# Designing a nanobody against an SRPBCC family protein

The target, an SRPBCC family protein from the Terrabacteria group: MVDFSYSTETDINASPQAIFDIVSDLTRHPELAGSDEIKSVTQAPAGAVKAGTQIHADETVVMGDGSTMDLTADSIVVTYDPPKSFSWIVNPALPEQVRRMQWWFNLSSQDGGTKVVHEVEIDWGDIQHEMLIGLRDNYEQIRAGVVRSGMDKTLENLQRIAGA

The starting nanobody, numbered sequentially: QVQLQESGGGLEQPGGSLRLSCATSGVSFSRSLIGWYRQAPGKQRELVATFLLGGITKYADFVEGRFTISRDNAKNTVYLQMNGLRPEDTAVYYCHALVFGYSDKSGAEYWGQGTQVTVSS

All structures and binding outcomes here are computed, not measured.

## Across the three CDRs

Problem: What does S28P do in the binder's CDR1?

Solution: Predicted binding is essentially unchanged. Proline keeps serine's contact with target M63 and also reaches M69, to no evident benefit. The starting design remains the current lead.

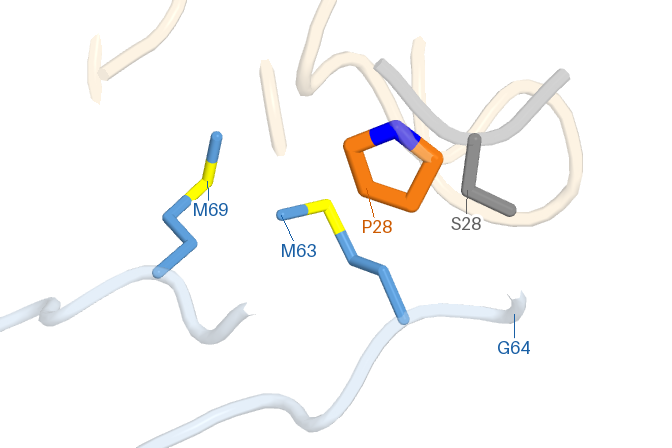
S28P beside target M63, G64 and M69, with the old side chain gray, the new orange and the target blue. Throughout, dashed lines are the polar contacts of just the one model drawn; the text follows the consensus of the predictions, so the two can differ.

Problem: How do T50D and L53V in CDR2 fare with Y102M in CDR3?

Solution: Predicted binding is reduced, and no reliable pose emerges. In the lead, T50 touches target M131, L53 meets I142 and R143, and Y102 hydrogen-bonds to the backbone of target V146 and G150. Putting a charge against methionine or removing tyrosine's hydroxyl could each be costly.

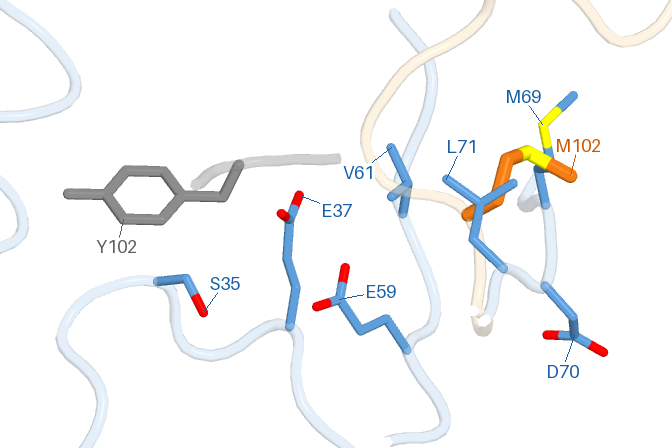
Y102M overlaid on the earlier pose, near target S35, E37 and E59.

Problem: What about V27H, R31L and S32G in CDR1, plus I56L in CDR2?

Solution: This variant is expected to be a weaker binder, with no trustworthy pose. V27 and S32 make little contact, while I56 rests on target Q141 and I142. Leucine cannot replace R31's salt bridge to target E37, one plausible cause.

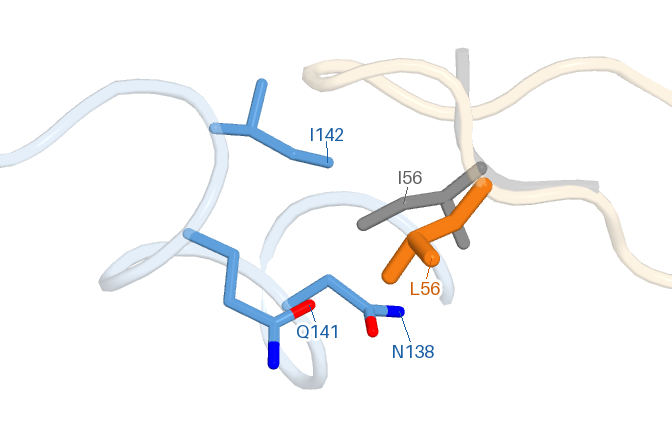
I56L overlaid on the earlier pose, near target N138, Q141 and I142.

Problem: Does combining L53M and I56L with S106H in CDR3 help?

Solution: The combination is predicted to be harmful, and its placement is uncertain. Both CDR2 mutations reshape side chains lying against target I142. Histidine may also be too bulky where S106 hydrogen-bonds to target E59 and touches L71.

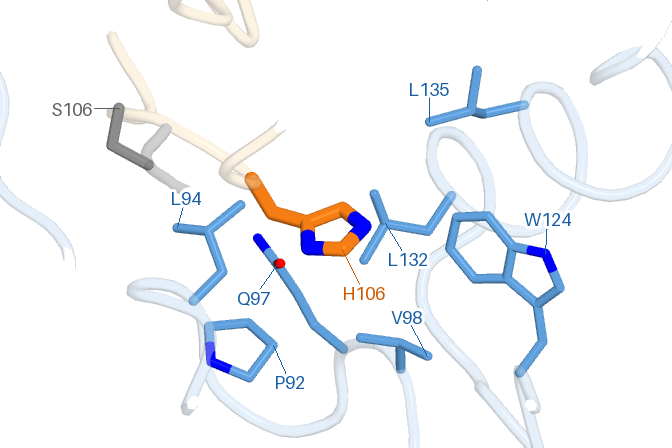
S106H overlaid on the earlier pose, near target P92, L94 and Q97.

Problem: What follows from R31L, S32Y and S106T?

Solution: Predicted binding is reduced, without a dependable pose. Threonine retains a hydroxyl, but R31L again removes the charge that pairs with target E37. That makes R31L a suspect, though it is never tested alone.

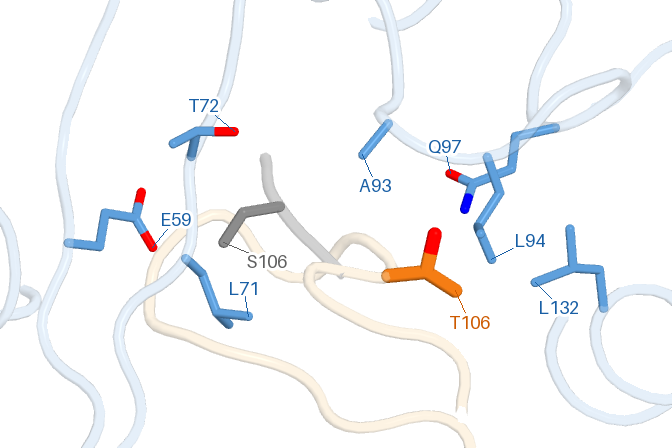
S106T overlaid on the earlier pose, near target E59, L71 and T72.

## CDR3 and the target's M131–L135 helix

Problem: What does H96Y do at the base of CDR3?

Solution: Predicted binding is improved, and this variant becomes the current lead. Histidine touches only target M131. Tyrosine keeps that contact and both packs against and hydrogen-bonds to target H129, so its longer reach probably explains the gain.

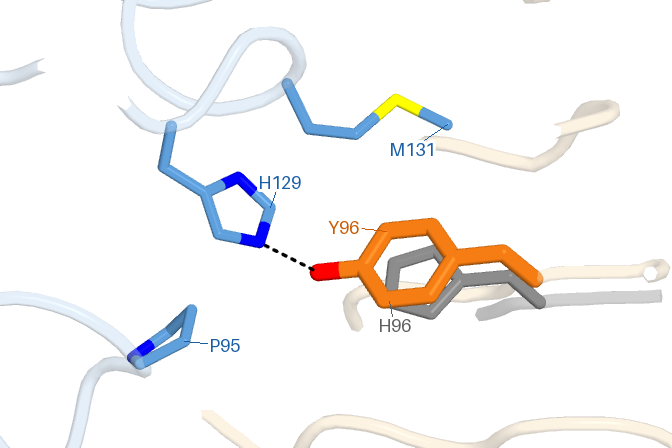
H96Y with target P95, H129 and M131.

Problem: How does CDR3 respond to F100W, G101S, S106D and Y110W?

Solution: A much weaker binder is expected, with no credible pose. Y110 only grazes the target, but tryptophan may crowd F100's site against target L94 and L135. Serine could disturb G101's backbone hydrogen bond to target R143, and aspartate could repel S106's partner, target E59.

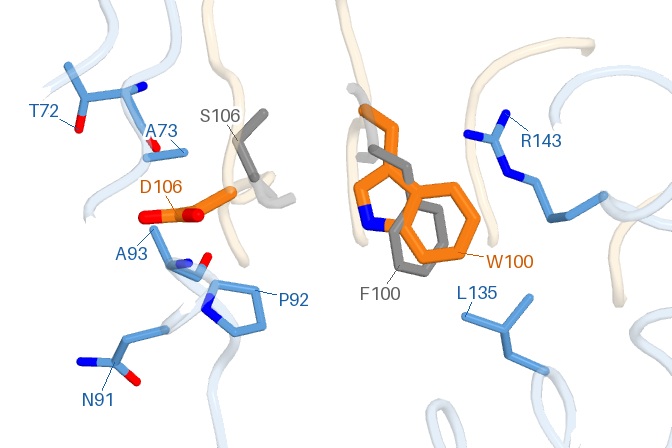
F100W and S106D overlaid on the earlier pose, near target A93, L135 and R143.

Problem: And F100L alone?

Solution: Predicted binding is greatly improved, so F100L joins the current lead. Leucine keeps target L135 and gives up L94. The contacts do not explain so large a gain, although a smaller, nonaromatic side chain may fit more easily.

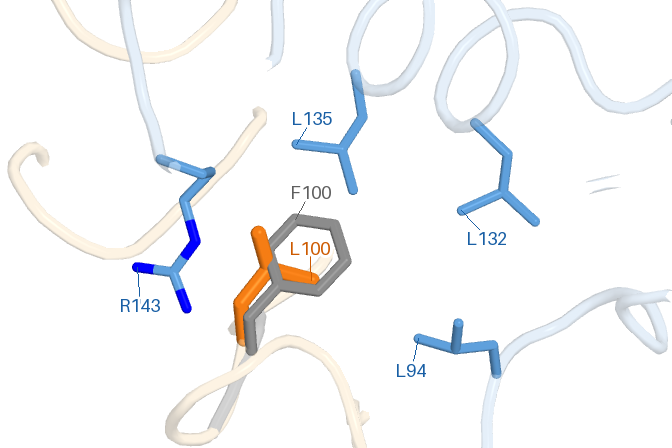
F100L with target L94, L132, L135 and R143.

## CDR2 and the length of CDR3

Problem: What happens with S28T, L52I, S103T and K105F?

Solution: The variant is expected to be a weaker binder. F105 finds target M101 and I122 but loses lysine's contact with V90 and backbone hydrogen bond to A93. The other three mutations loosen contacts with target M63, N138 and W103 respectively, perhaps outweighing the new packing.

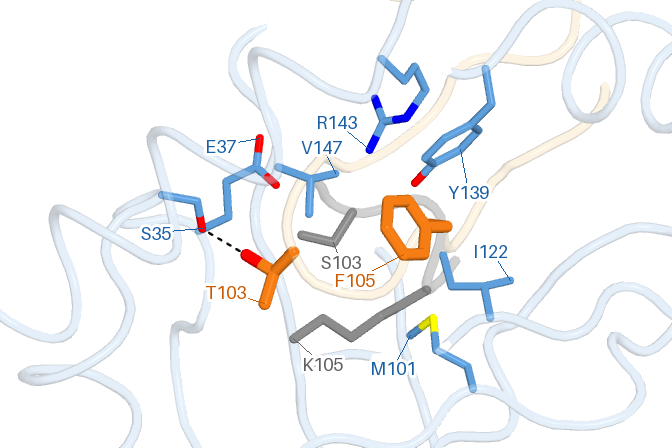
K105F and S103T near target M101, I122 and Y139.

Problem: How do G26N, T50V, L52I and Y110R fare together?

Solution: Predicted binding is reduced. N26 gains target D65, V50 keeps M131, and I52 adds I142, but R110 barely reaches M69, where tyrosine packs. Losing that aromatic contact may matter, though L52I, shared with the previous variant, is also suspect.

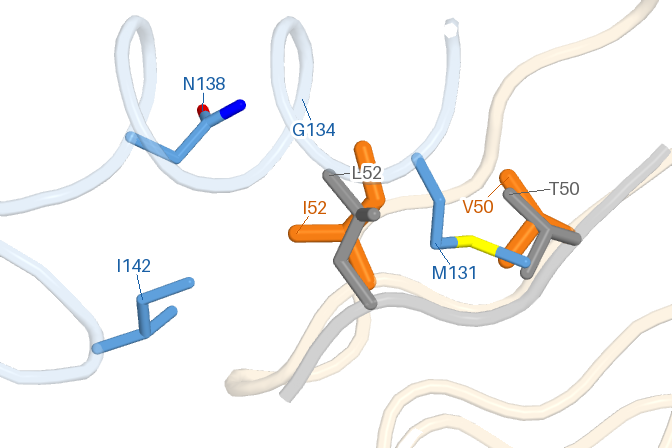
L52I and T50V with target M131, G134, N138 and I142.

Problem: What does V99F do in CDR3?

Solution: It is predicted to be harmful. Phenylalanine touches target M63 and M69 just as valine does, so the bulk finds no new partner. The binder's R31 also ends up near target R143, a possible source of repulsion.

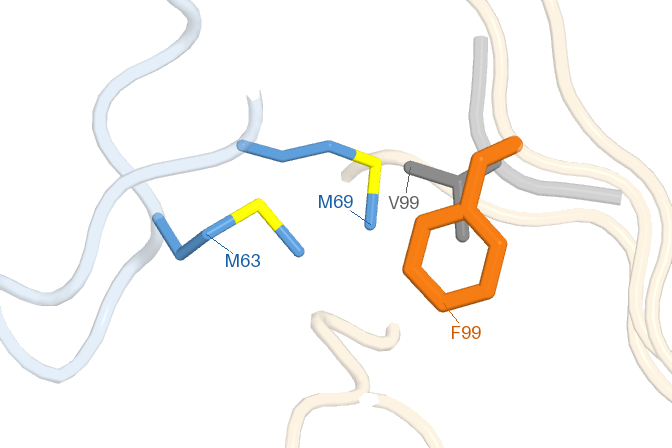
V99F with target M63 and M69.

Problem: What comes of L53P, L98Y and K105N?

Solution: A stronger binder is expected, and all three enter the current lead. N105 keeps the backbone bond to target A93 and adds hydrogen bonds to the backbone of V90 and V98. Y98 trades target P95 for L94 and L132 and hydrogen-bonds to Q97, while P53 keeps I142 but loses R143. The new polar contacts plausibly help, but no mutation is isolated.

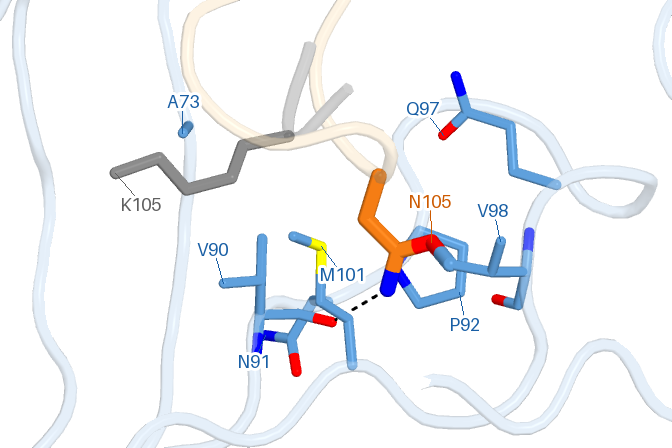
K105N among target V90, N91, P92 and V98.

## CDR1 and the flanks of CDR3

Problem: What about V27A, L33F, Y96G and Y98L?

Solution: Predicted binding is sharply reduced, and the pose shifts. A27 stays peripheral, and F33 leaves target M131 for G134, L135 and I142. G96 loses target H129, and L98 loses Q97. Removing Y96, beneficial on its own, probably contributes.

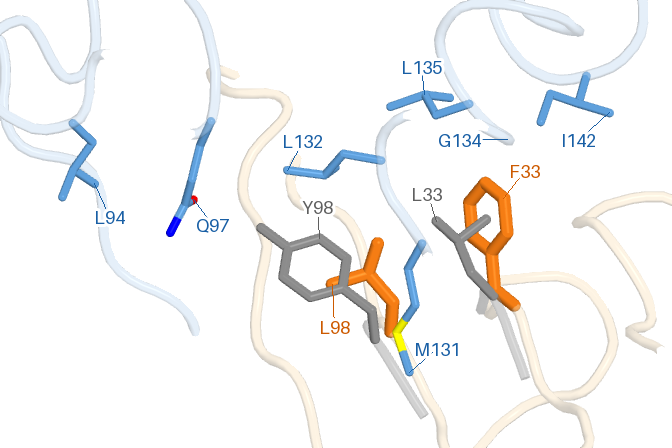
L33F and Y98L with target Q97, M131, L132 and L135.

Problem: How do S28Y, L33M, Y98F and G107L perform?

Solution: Together they are predicted to be very harmful. Y28 loses serine's hydrogen bond to the backbone of target G64, while M33 keeps M131. F98 cannot hydrogen-bond to target Q97 and moves to H129 and M131, as L107 takes over L94 and L132. The binder's Y96 loses target H129, suggesting crowding.

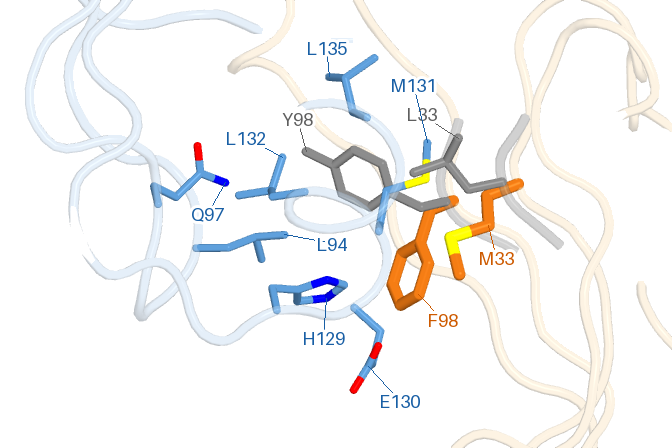
Y98F and L33M with target Q97, H129 and M131.

Problem: Does S30T in CDR1 matter?

Solution: It is predicted to be harmless but no real help, so the current lead keeps serine. Both residues merely brush target G64, leaving the extra methyl little to do.

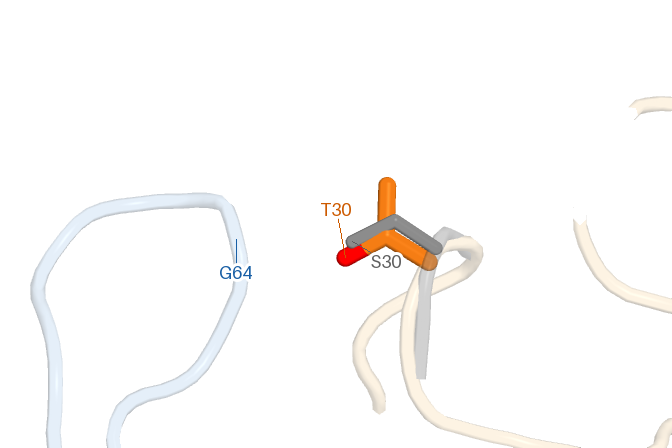
S30T beside target G64.

Problem: What does E109M do in CDR3?

Solution: Predicted binding is reduced. Glutamate rests on target L94, whereas methionine turns to M131. The binder's T50 loses target M131 and Y96 loses its hydrogen bond to H129, so the newcomer may displace useful neighbors.

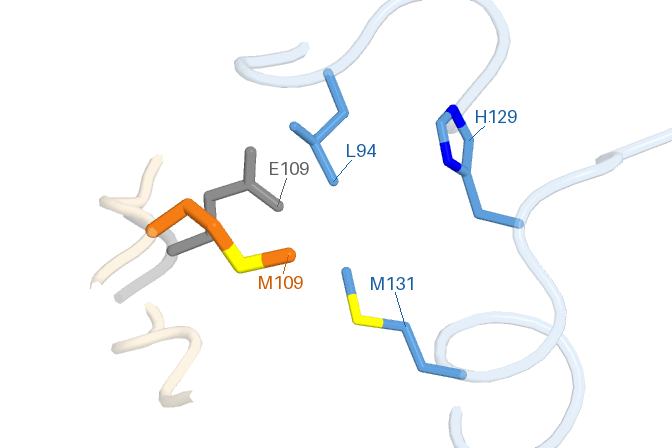
E109M with target L94, H129 and M131.

Problem: What follows from R31W, L33V, Y98R and N105R?

Solution: This variant is expected to be a far weaker binder, and no convincing pose is found. It removes the salt bridge to target E37, shortens the side chain against M131, and replaces both residues that hydrogen-bond around V90–V98. Any of these could contribute.

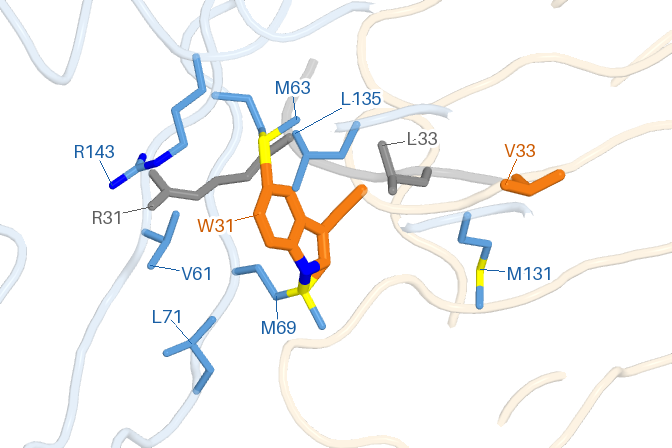
R31W and L33V overlaid on the earlier pose, near target V61, M131 and R143.

Problem: How does CDR3 fare with Y98L, Y102N, D104T and N105F?

Solution: Predicted binding is improved, and the variant becomes the current lead in a shifted pose. L98 returns to target P95, and N102 hydrogen-bonds to E37, E59 and R143. T104 trades aspartate's bonds with target Y139 and R143 for hydrogen bonds to E59. F105 leaves the backbone around target V90 for a hydrophobic patch of M101, W103 and V147. L98 and F105 both appear in earlier, poorer variants, so their value probably depends on the surrounding loop.

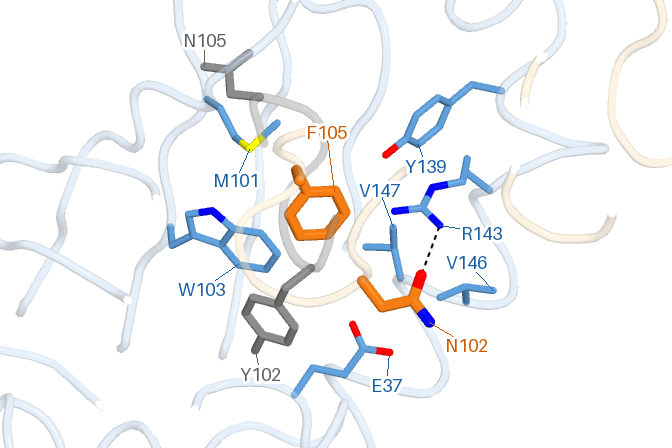
N105F and Y102N, with the old binder overlaid on the new pose, near target E37, M101, W103 and V147.

## What this target wants

The best design overall carries L53P, H96Y, F100L, Y102N, D104T and K105F, and is predicted to bind far better than the start: QVQLQESGGGLEQPGGSLRLSCATSGVSFSRSLIGWYRQAPGKQRELVATFLPGGITKYADFVEGRFTISRDNAKNTVYLQMNGLRPEDTAVYYCYALVLGNSTFSGAEYWGQGTQVTVSS

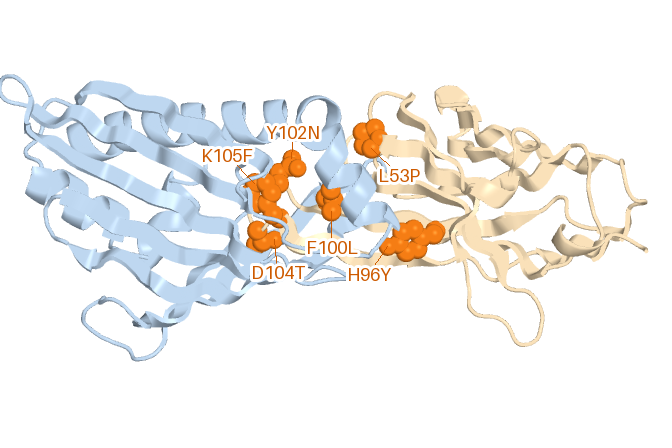
The final complex, with the target pale blue, the binder pale orange and the changed side chains as orange spheres.

The predictions favor an interface carried mainly by CDR3. The clearest preferences are tyrosine at binder position 96, against target M131, and leucine at 100, against L135. Valine suffices at 99, beside target M63 and M69. As a set, small polar residues at 102–104 suit target E37, E59 and R143, with phenylalanine at 105 on the nearby hydrophobic patch.

Elsewhere, the modelled interface pairs R31 with target E37, sets L33 and T50 against M131, and covers I142 with nonpolar L52, P53 and I56. Binder positions 28 and 30 tolerate the small changes tried singly.

The predictions argue against aromatic bulk at 99 or 100 and methionine at 109. They also suggest caution in replacing R31, L33, L52 or S106, although that evidence comes only from combined mutations.